Designing a minibinder against a trypanosomatid acylphosphatase

This site on an acylphosphatase from Trypanosomatidae poses a mixed chemical problem. A helix and its neighbouring loops expose aromatic and aliphatic side chains among positively charged lysines and arginines, so a binder must cover greasy surface without stranding charges away from water. Our candidate has 92 residues. All structures and outcomes here come from computation, and none from experiment.

Target: MSESLVQYRIFVSGHVQGVFYRKYTALEAAKLGVAGFVRNLPDGRVEISAEGTKDQVEALVKWCHTGPPKAKVESVDVEDCTGMTPQGDGADATATPPAKSFVVIR

Starting binder: QEEEEEIVEAFFAILNEAEEDDDDLDNPEAFEDFVVDVVKSFSKKAKKRVVKYGKKFAKKLSKKAKKSKKAAILLNALLIAILKIEKMLKKQ

Here is the predicted structure of the unmutated complex.
């Protein structure tokens, strides 16, 4: 019996770019079994898409408040996007397959 | 153990995907810390595997270091990290 997956979008603010935040996130996601991606935003934040069981994804969110040793995390903003998909024209476009891995985006 | 091996492979994949235009690599101290922090929790066997892989990766970086100041700085940080890991192995 498969467990239900959740999807969170996480935005991390502070001194969080140029400190290996994305790479530490990718490794933490691998340890937790969380799929998705992480990227730097032009505004200085880090954006994470995290998909997994609720326990797995919430553990990643908890880690995000600390981050890498050289990061200074000022805020972590979380949006529950479970069941949401990229905008499309058809009803079938509302379902997105879960991500199978966690990737760092440049 | 299978879980540790997957984490080690993820770590190697992250290192292999590092490129010249990666802004994290502008911070060699953070790179050194990343390698050391990740590896300190690995088993003795996994630490030895990281050292072997790291030395091969250093050879790859040494070729790039001839034409890139960023690669030369990264190479130095990697060699320091390897020495720290080897020191950990002697304490076990």
């Amino acid at each position: 019996m498969s467990e239900s997956l959740v999807q969170y979008r996480i935005f991390v603010s502070g001194h969080v770019q140029g400190v290996f935040y994305r790479k530490y996130t990718a490794l933490e996601a691998a340890k937790l079994g969380v799929a998705g991606f992480v990227r730097n935003l032009p505004d200085g934040r880090v954006e994470i898409s995290a998909e997994g069981t609720k326990d797995q994804v919430e553990a990643l969110v908890k880690w995000c408040h600390t981050g890498p040793p050289k990061a200074k995390v000022e805020s972590v903003d979380v949006e529950d996007c479970t069941g949401m998909t990229p905008q499309g024209d058809g009803a079938d476009a509302t379902a997105t397959p879960p991500a199978k891995s966690f990737v760092v985006i440049r | 153990q299978e879980e540790e091996e997957e984490i080690v492979e993820a770590f190697f994949a992250i290192l292999n995907e590092a490129e010249e235009d990666d802004d994290d690599l502008d911070n060699p101290e953070a790179f050194e810390d990343f390698v050391v922090d990740v590896v300190k929790s690995f088993s003795k066997k996994a630490k030895k595997r990281v050292v072997k892989y790291g030395k091969k990766f250093a050879k790859k970086l040494s070729k790039k270091a001839k034409k890139s100041k960023k690669a030369a700085i990264l190479l130095n940080a990697l060699l320091i990290a390897i020495l720290k890991i080897e020191k950990m192995l002697k304490k076990q």

The binder's first helix lies along target K23, A26, L27 and K31. An acidic loop follows, facing target F20, R22, K23 and R106, and the second helix meets target F20, Y24, L27 and K70. Target residues are always marked as such, and all others belong to the binder. Each mutant is made from and compared with the best design so far, called the parent.

Would the E3A, I7E, A10M, D26K mutant bind better or worse than the starting design?

Result: Far better, by prediction, and it becomes the parent. Where A10 only grazed the target helix, M10 nestles against target A26, L27, A30 and F102. A3 now meets target K31, E7 adds target L27 to the K31 contact that I7 made, and position 26 stays clear of the interface. Methionine filling a hydrophobic patch is a plausible explanation, though no edit is tested alone.

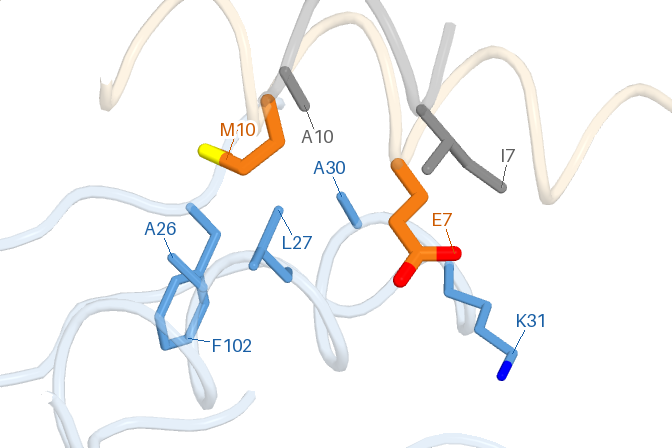
A10M and I7E beside target A26, L27, A30, K31 and F102, with old side chains gray, new ones orange and target residues blue. Here and below, any dashes link polar atoms that lie close in one sampled model; the description keeps to bonds found in a majority of the models.

Is any binding benefit predicted from E7M, D22K, A30E and D33E?

Result: Neither benefit nor harm, and the parent stays. M7 keeps target K31 but loses L27. K22 gives up the salt bridges to target R22 and K23, and D24 loses some of its bonds. Meanwhile E30 joins position 33 in pairing with target K70, and D21 picks up target K23. Gains and losses may cancel.

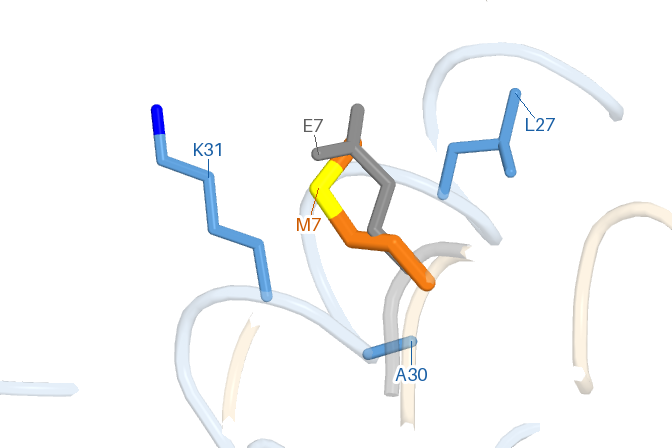
E7M with target L27, A30 and K31.

How would you characterise the effect of E7F, I14V, E20A and D24E?

Result: Strongly unfavourable for predicted binding. D24 hydrogen-bonded to the backbone of target G18, V19 and F20. E24 keeps the salt bridges but loses those bonds, suggesting that the acid's reach matters as well as its charge. The smaller V14 loses target L27, F7 loses target K31, and A20 cannot pair with target R106.

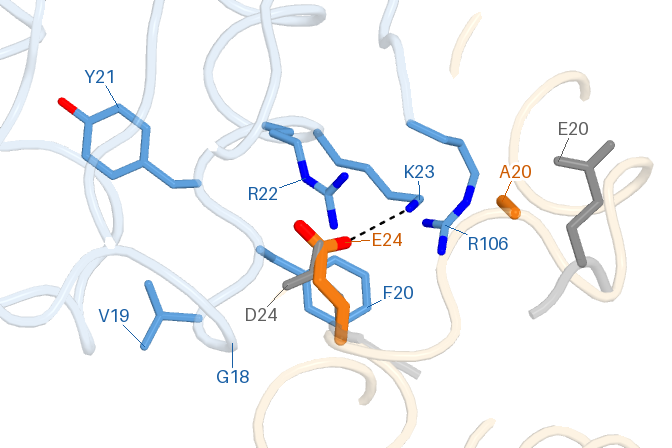
D24E and E20A with target G18 through K23 and R106.

What is the binding consequence of E6R, F34L, D37F and V38M?

Result: Greatly reduced binding in the model. L34 no longer reaches target L27, and F37 touches target Y24 and L27 but cannot make the aspartate's hydrogen bond to Y24. R6 leaves target A30, and M38 leaves target Y24. The binder resettles, pulling its first helix off target K31, so a greasier second helix does not appear to be enough.

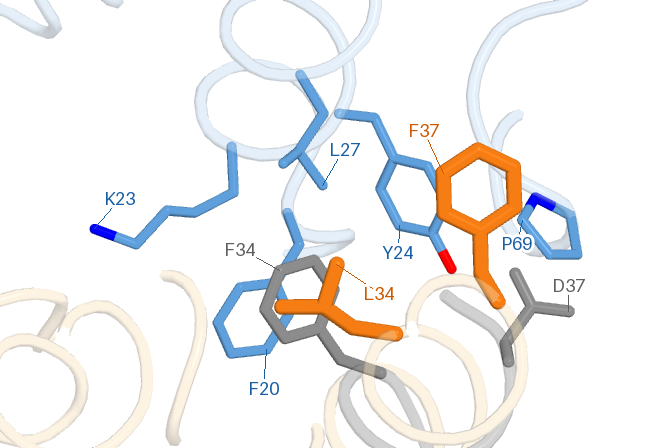
F34L and D37F with target F20, K23, Y24, L27 and P69.

Could D22N, D23K, F34Q and D37M raise affinity for the target?

Result: No, a large drop is predicted. The model finds no reliable binding arrangement, so new contacts cannot be read. In the parent, F34 lies among target F20, K23, Y24 and L27. Making it polar while stripping acids from a loop that faces positive charge probably undermines both kinds of attraction.

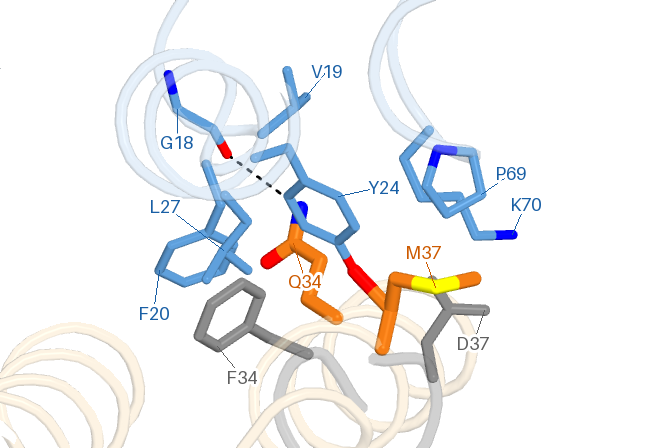
F34Q and D37M with target F20, Y24, L27, P69 and nearby residues.

Would A3N, E7A, I14W and D24S bind better or worse than the parent?

Result: Far worse in the prediction. S24 only brushes target F20, with none of the aspartate's backbone bonds or salt bridges. N3 and A7 lose hold of the target, and W14 keeps target K23 but not L27. The binder moves and M10 slips off target A26 and L27, perhaps because tryptophan is too bulky nearby.

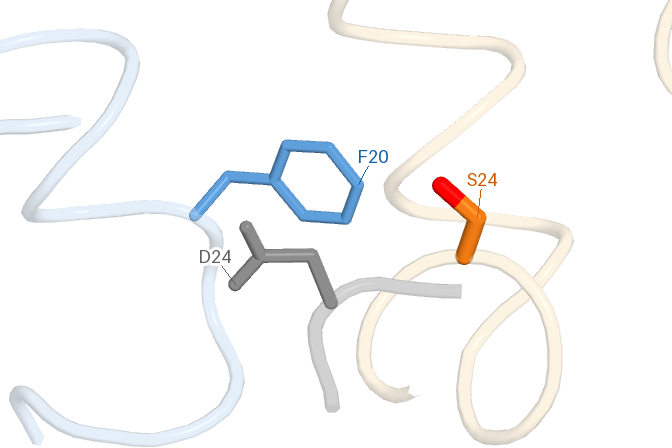
D24S beside target F20, with the parent laid onto the mutant's pose.

Does the model find any benefit in A3E, I14W, D22W and D24W?

Result: None; together they are a heavy liability. W24 still leans on target F20, but neither loop tryptophan can replace the salt bridges to target R22 and K23. W14 keeps only target L27, E3 leaves target K31, and the binder is displaced. Aromatic bulk seems a poor substitute for charge here.

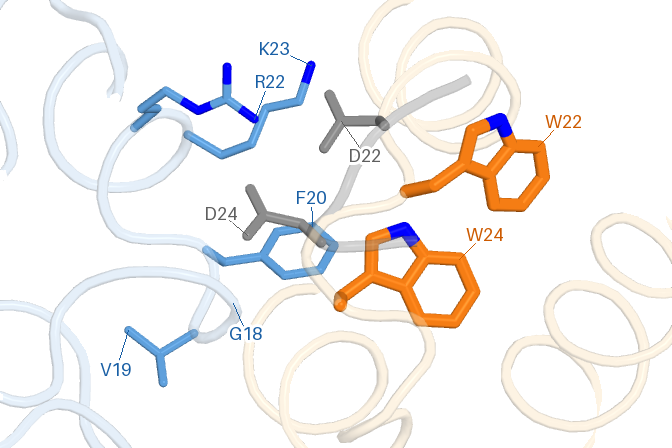
D24W and D22W with target G18, V19, F20, R22 and K23.

What effect do E6I, E20S, L25A and D37E have on binding?

Result: A very unfavourable one, as computed. I6 preserves the contact with target A30, but S20 loses target R106 and A25 is too short for target F20. E37 rests against target P69 instead of hydrogen-bonding to target Y24. Several small losses probably add up.

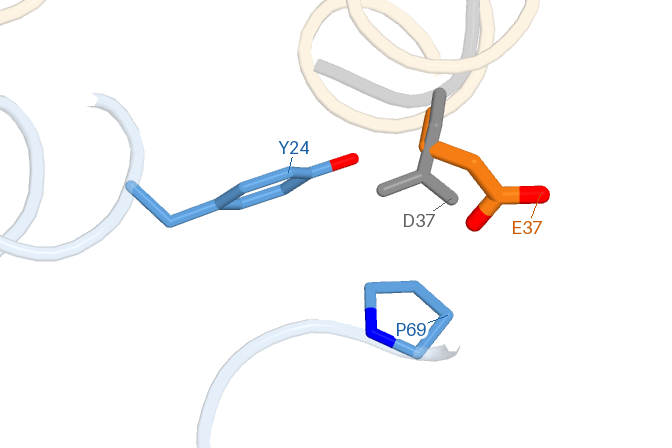
D37E with target Y24 and P69.

How would you summarise the consequence of A3E, M10A, L25F and D37E?

Result: Reduced predicted binding. Restoring E3 and A10 gives up target K31 at the first position and nearly all of the hydrophobic patch at the second. E37 again trades target Y24 for P69, while F25 keeps target F20 and adds K23. This fits a useful role for M10 without isolating it.

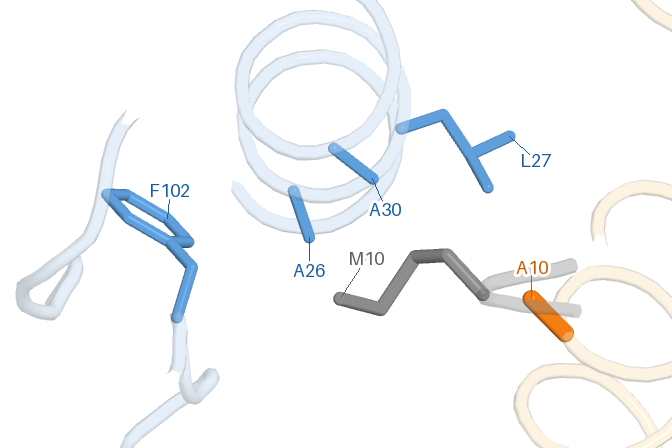
M10A with target A26, L27, A30 and F102.

Could E7L, D22Q, D24L and D37W strengthen binding?

Result: No, it is expected to weaken sharply. Q22 and L24 forfeit the salt bridges to target R22 and K23, and L24 has no side-chain oxygen for the target backbone. W37 spreads over target Y24, L27 and E28, and L7 swaps target L27 for A30. The binder changes position, and the new packing apparently cannot repay the polar losses.

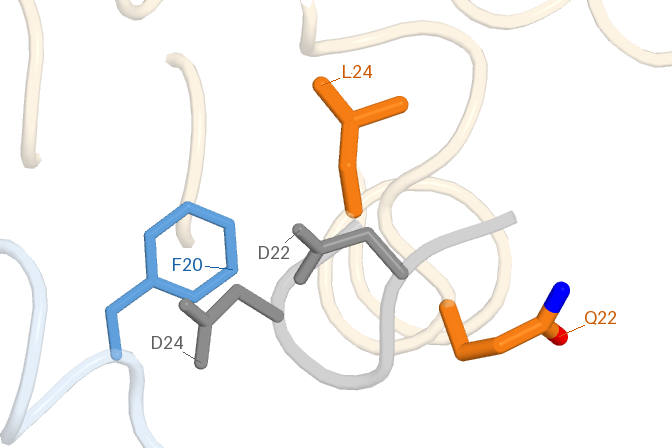
D24L and D22Q with target F20, the parent laid onto the mutant's pose.

Would E6N, E7D, D22L and F34Q bind more or less tightly than the parent?

Result: Much less tightly, by prediction, and no trustworthy complex emerges. Glutamine again replaces the ring that sat between target F20, Y24 and L27, a likely cause. However, L22 also removes a charge partner for target R22 and K23, and the first helix changes too, so the blame cannot be assigned.

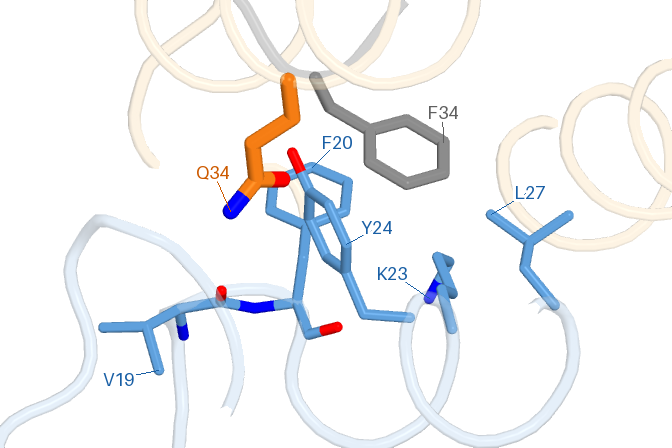
F34Q with target V19, F20, K23, Y24 and L27, the mutant laid onto the parent's pose.

Is there a predicted benefit from E7Y, D21Q, D24A and D37W?

Result: No, there is a large cost. A24 scarcely reaches target F20 and makes none of the aspartate's polar bonds. W37 covers target Y24 and L27 without the old hydrogen bond, Y7 only skims target L27 and K31, and Q21 loses a marginal contact with target R106. The binder sits differently, which may reflect losing an anchor at position 24.

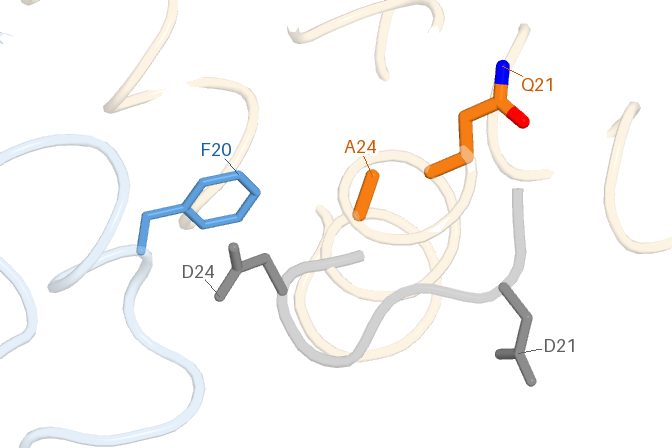
D24A and D21Q with target F20, the parent laid onto the mutant's pose.

How do E6L, I14E, F31I and F34L affect binding?

Result: Very unfavourably in the model. E14 puts a charge where isoleucine covered target L27 and the stem of K23, and makes little contact. I31 still meets target F20, but L34 again falls short of target L27 and L6 misses target A30. The binder reorients, plausibly because both helices have loosened around target L27.

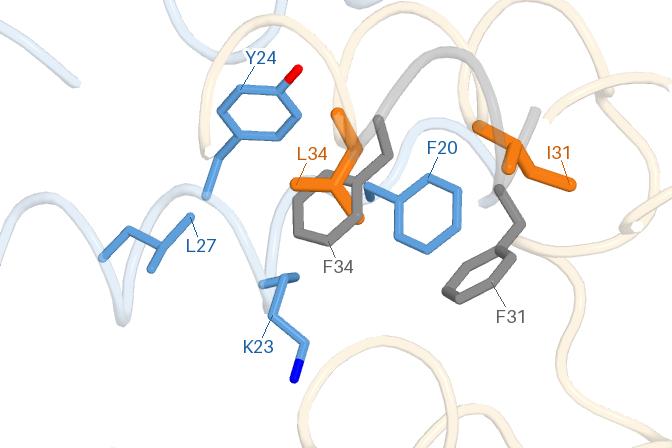
F34L and F31I with target F20, K23, Y24 and L27.

What follows for binding from E20F, D23Y, F34R and D37N?

Result: A steep predicted loss, with no dependable placement of the binder. Judging from the parent, R34 would bring positive charge into a hydrophobic spot beside target K23. The other edits remove acids, including the partner of target R106, which probably compounds the mismatch.

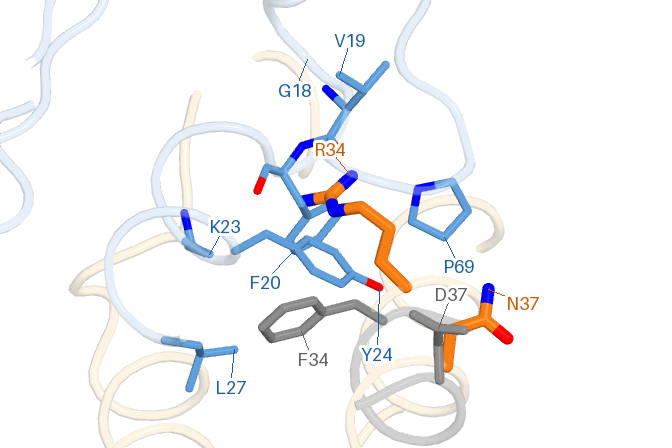
F34R and D37N with target F20, K23, Y24, L27 and nearby residues, the mutant laid onto the parent's pose.

Could E6A, F11Y, E20Q and D21E boost affinity?

Result: No, the model expects it to fall. Q20 exchanges the salt bridge to target R106 for a neutral hydrogen bond, and Y11 has only a faint contact with target L27, which F11 covered. A6 still meets target A30, and E21 stays marginal. The weaker charge pairing and looser packing could each contribute.

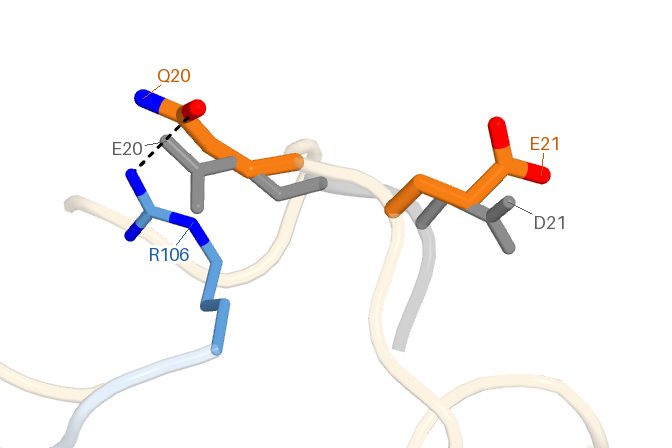
E20Q and D21E with target R106.

Would F11H, L25V, D33P and D37P bind better or worse than the parent?

Result: Far worse, as modelled, and the complex is too uncertain to read. Proline lacks the backbone NH that a helix needs, so P33 and P37 may distort the second helix. They also remove the partners of target K70 and Y24, while H11 offers target L27 a more polar ring.

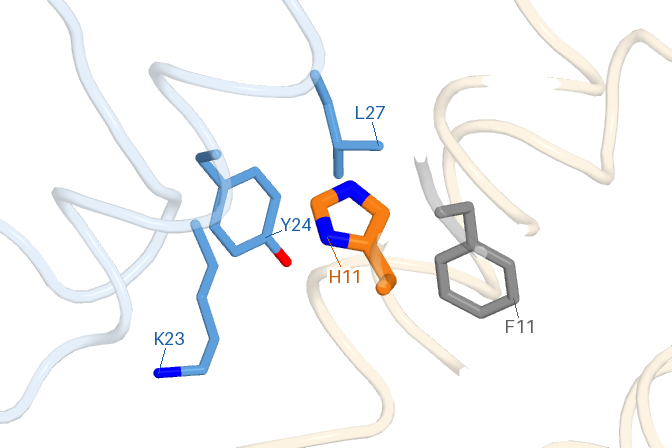
F11H with target K23, Y24 and L27, the mutant laid onto the parent's pose.

Is any benefit expected from E7D, F11Y, D22F and V38R?

Result: None; they are a severe predicted liability, leaving no convincing bound arrangement. In the parent, E7, F11 and V38 all touch target L27. A shorter acid, an added hydroxyl and a long cation probably suit that leucine less well, and F22 cannot pair with target R22 or K23.

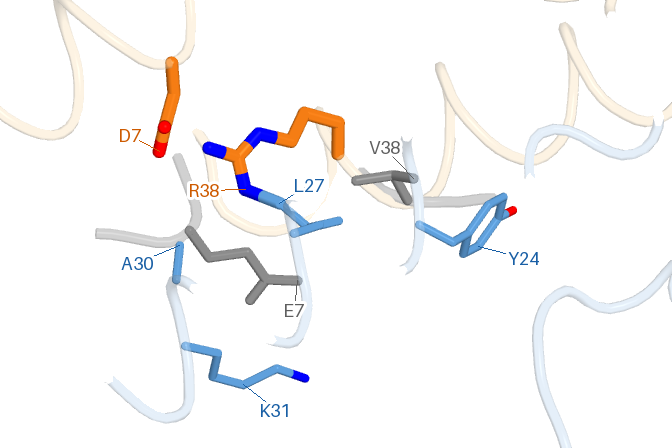
V38R and E7D with target Y24, L27, A30 and K31.

How would you describe the effect of E6A, E19D, L25V and A30D?

Result: Favourable: predicted binding improves, and this mutant becomes the parent. D19 forms a salt bridge with target R106 where E19 had no lasting contact. D30 pairs with target K70 and sits more firmly against target F20 than alanine did. A6 and V25 preserve the contacts with target A30 and F20. The new charge pairs are a likely source of the gain, although E30 also reached target K70 in a mutant that gained nothing overall.

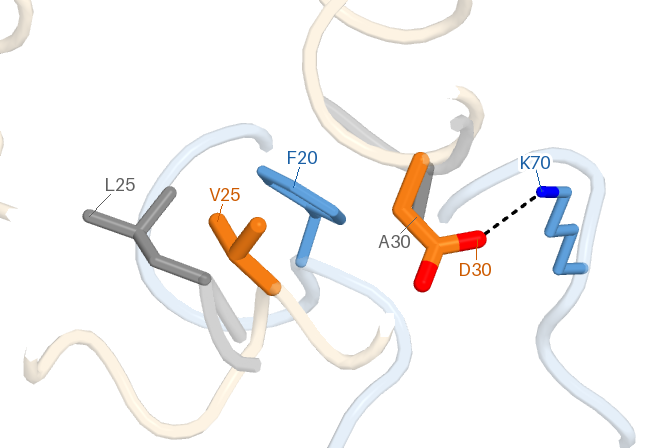
A30D and L25V with target F20 and K70.

What is the consequence of A6S, F11L, I14M and D24E?

Result: Much weaker predicted binding, so the parent stays. S6 and M14 keep their predecessors' contacts, but L11 hardly reaches target L27. E24 retains its salt bridges and the backbone bond to target F20, yet loses those to target G18 and V19. As before, glutamate appears too long to reproduce the aspartate's fit.

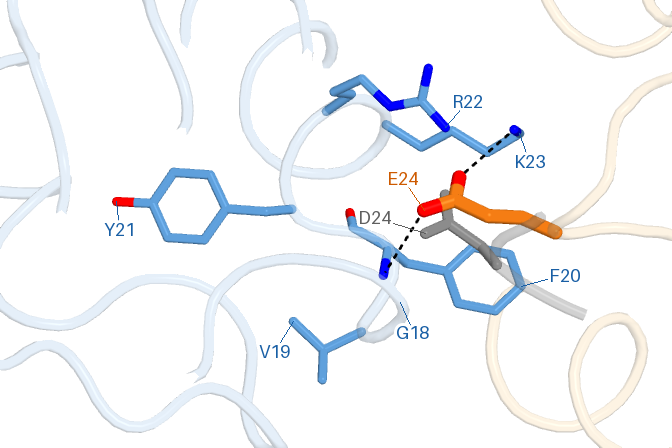
D24E with target G18 through K23.

The best design overall carries E3A, E6A, I7E, A10M, E19D, L25V, D26K and A30D. It is predicted to bind far better than the start, with a confidently modelled interface.

Final binder: QEAEEAEVEMFFAILNEADEDDDDVKNPEDFEDFVVDVVKSFSKKAKKRVVKYGKKFAKKLSKKAKKSKKAAILLNALLIAILKIEKMLKKQ

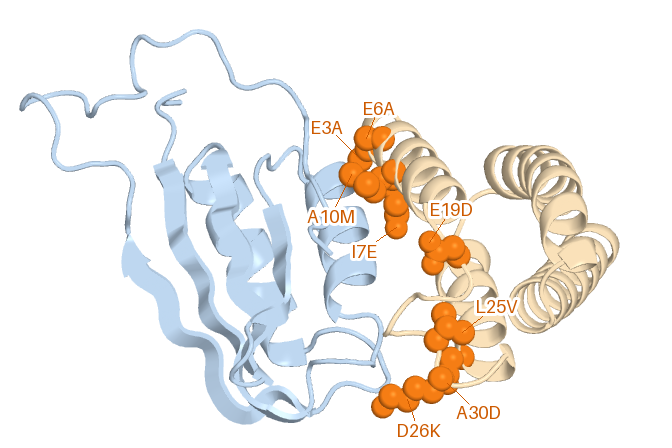
The final complex, with the target pale blue, the binder pale orange and side chains that differ from the start as orange spheres.

What does this target want from a binder? Since the edits came in groups, the answer rests on recurring patterns. The predictions favour a hydrophobic cover for target L27 and its neighbours: methionine at 10 reaching target F102, phenylalanine at 11, isoleucine at 14 and valine at 38. They favour phenylalanine at 34 between target F20, Y24 and L27, and enough aliphatic bulk at 25 to touch target F20. Alanines at 3 and 6 and glutamate at 7 fit beside target A30 and K31.

Around this core, the predictions favour acids. Aspartate at 24 stands out, bonding to the backbone of target G18, V19 and F20 while pairing with R22 and K23; every mutant that replaces it fares far worse, even with glutamate. Aspartates at 22 and 23 share those positive partners, D19 serves target R106, D30 and D33 serve target K70, and D37 hydrogen-bonds to target Y24. The changes to avoid, on these predictions, are lengthening or neutralising D24 or D37, shrinking F34 or making it polar, putting charge or tryptophan at 14, and placing proline in the second helix.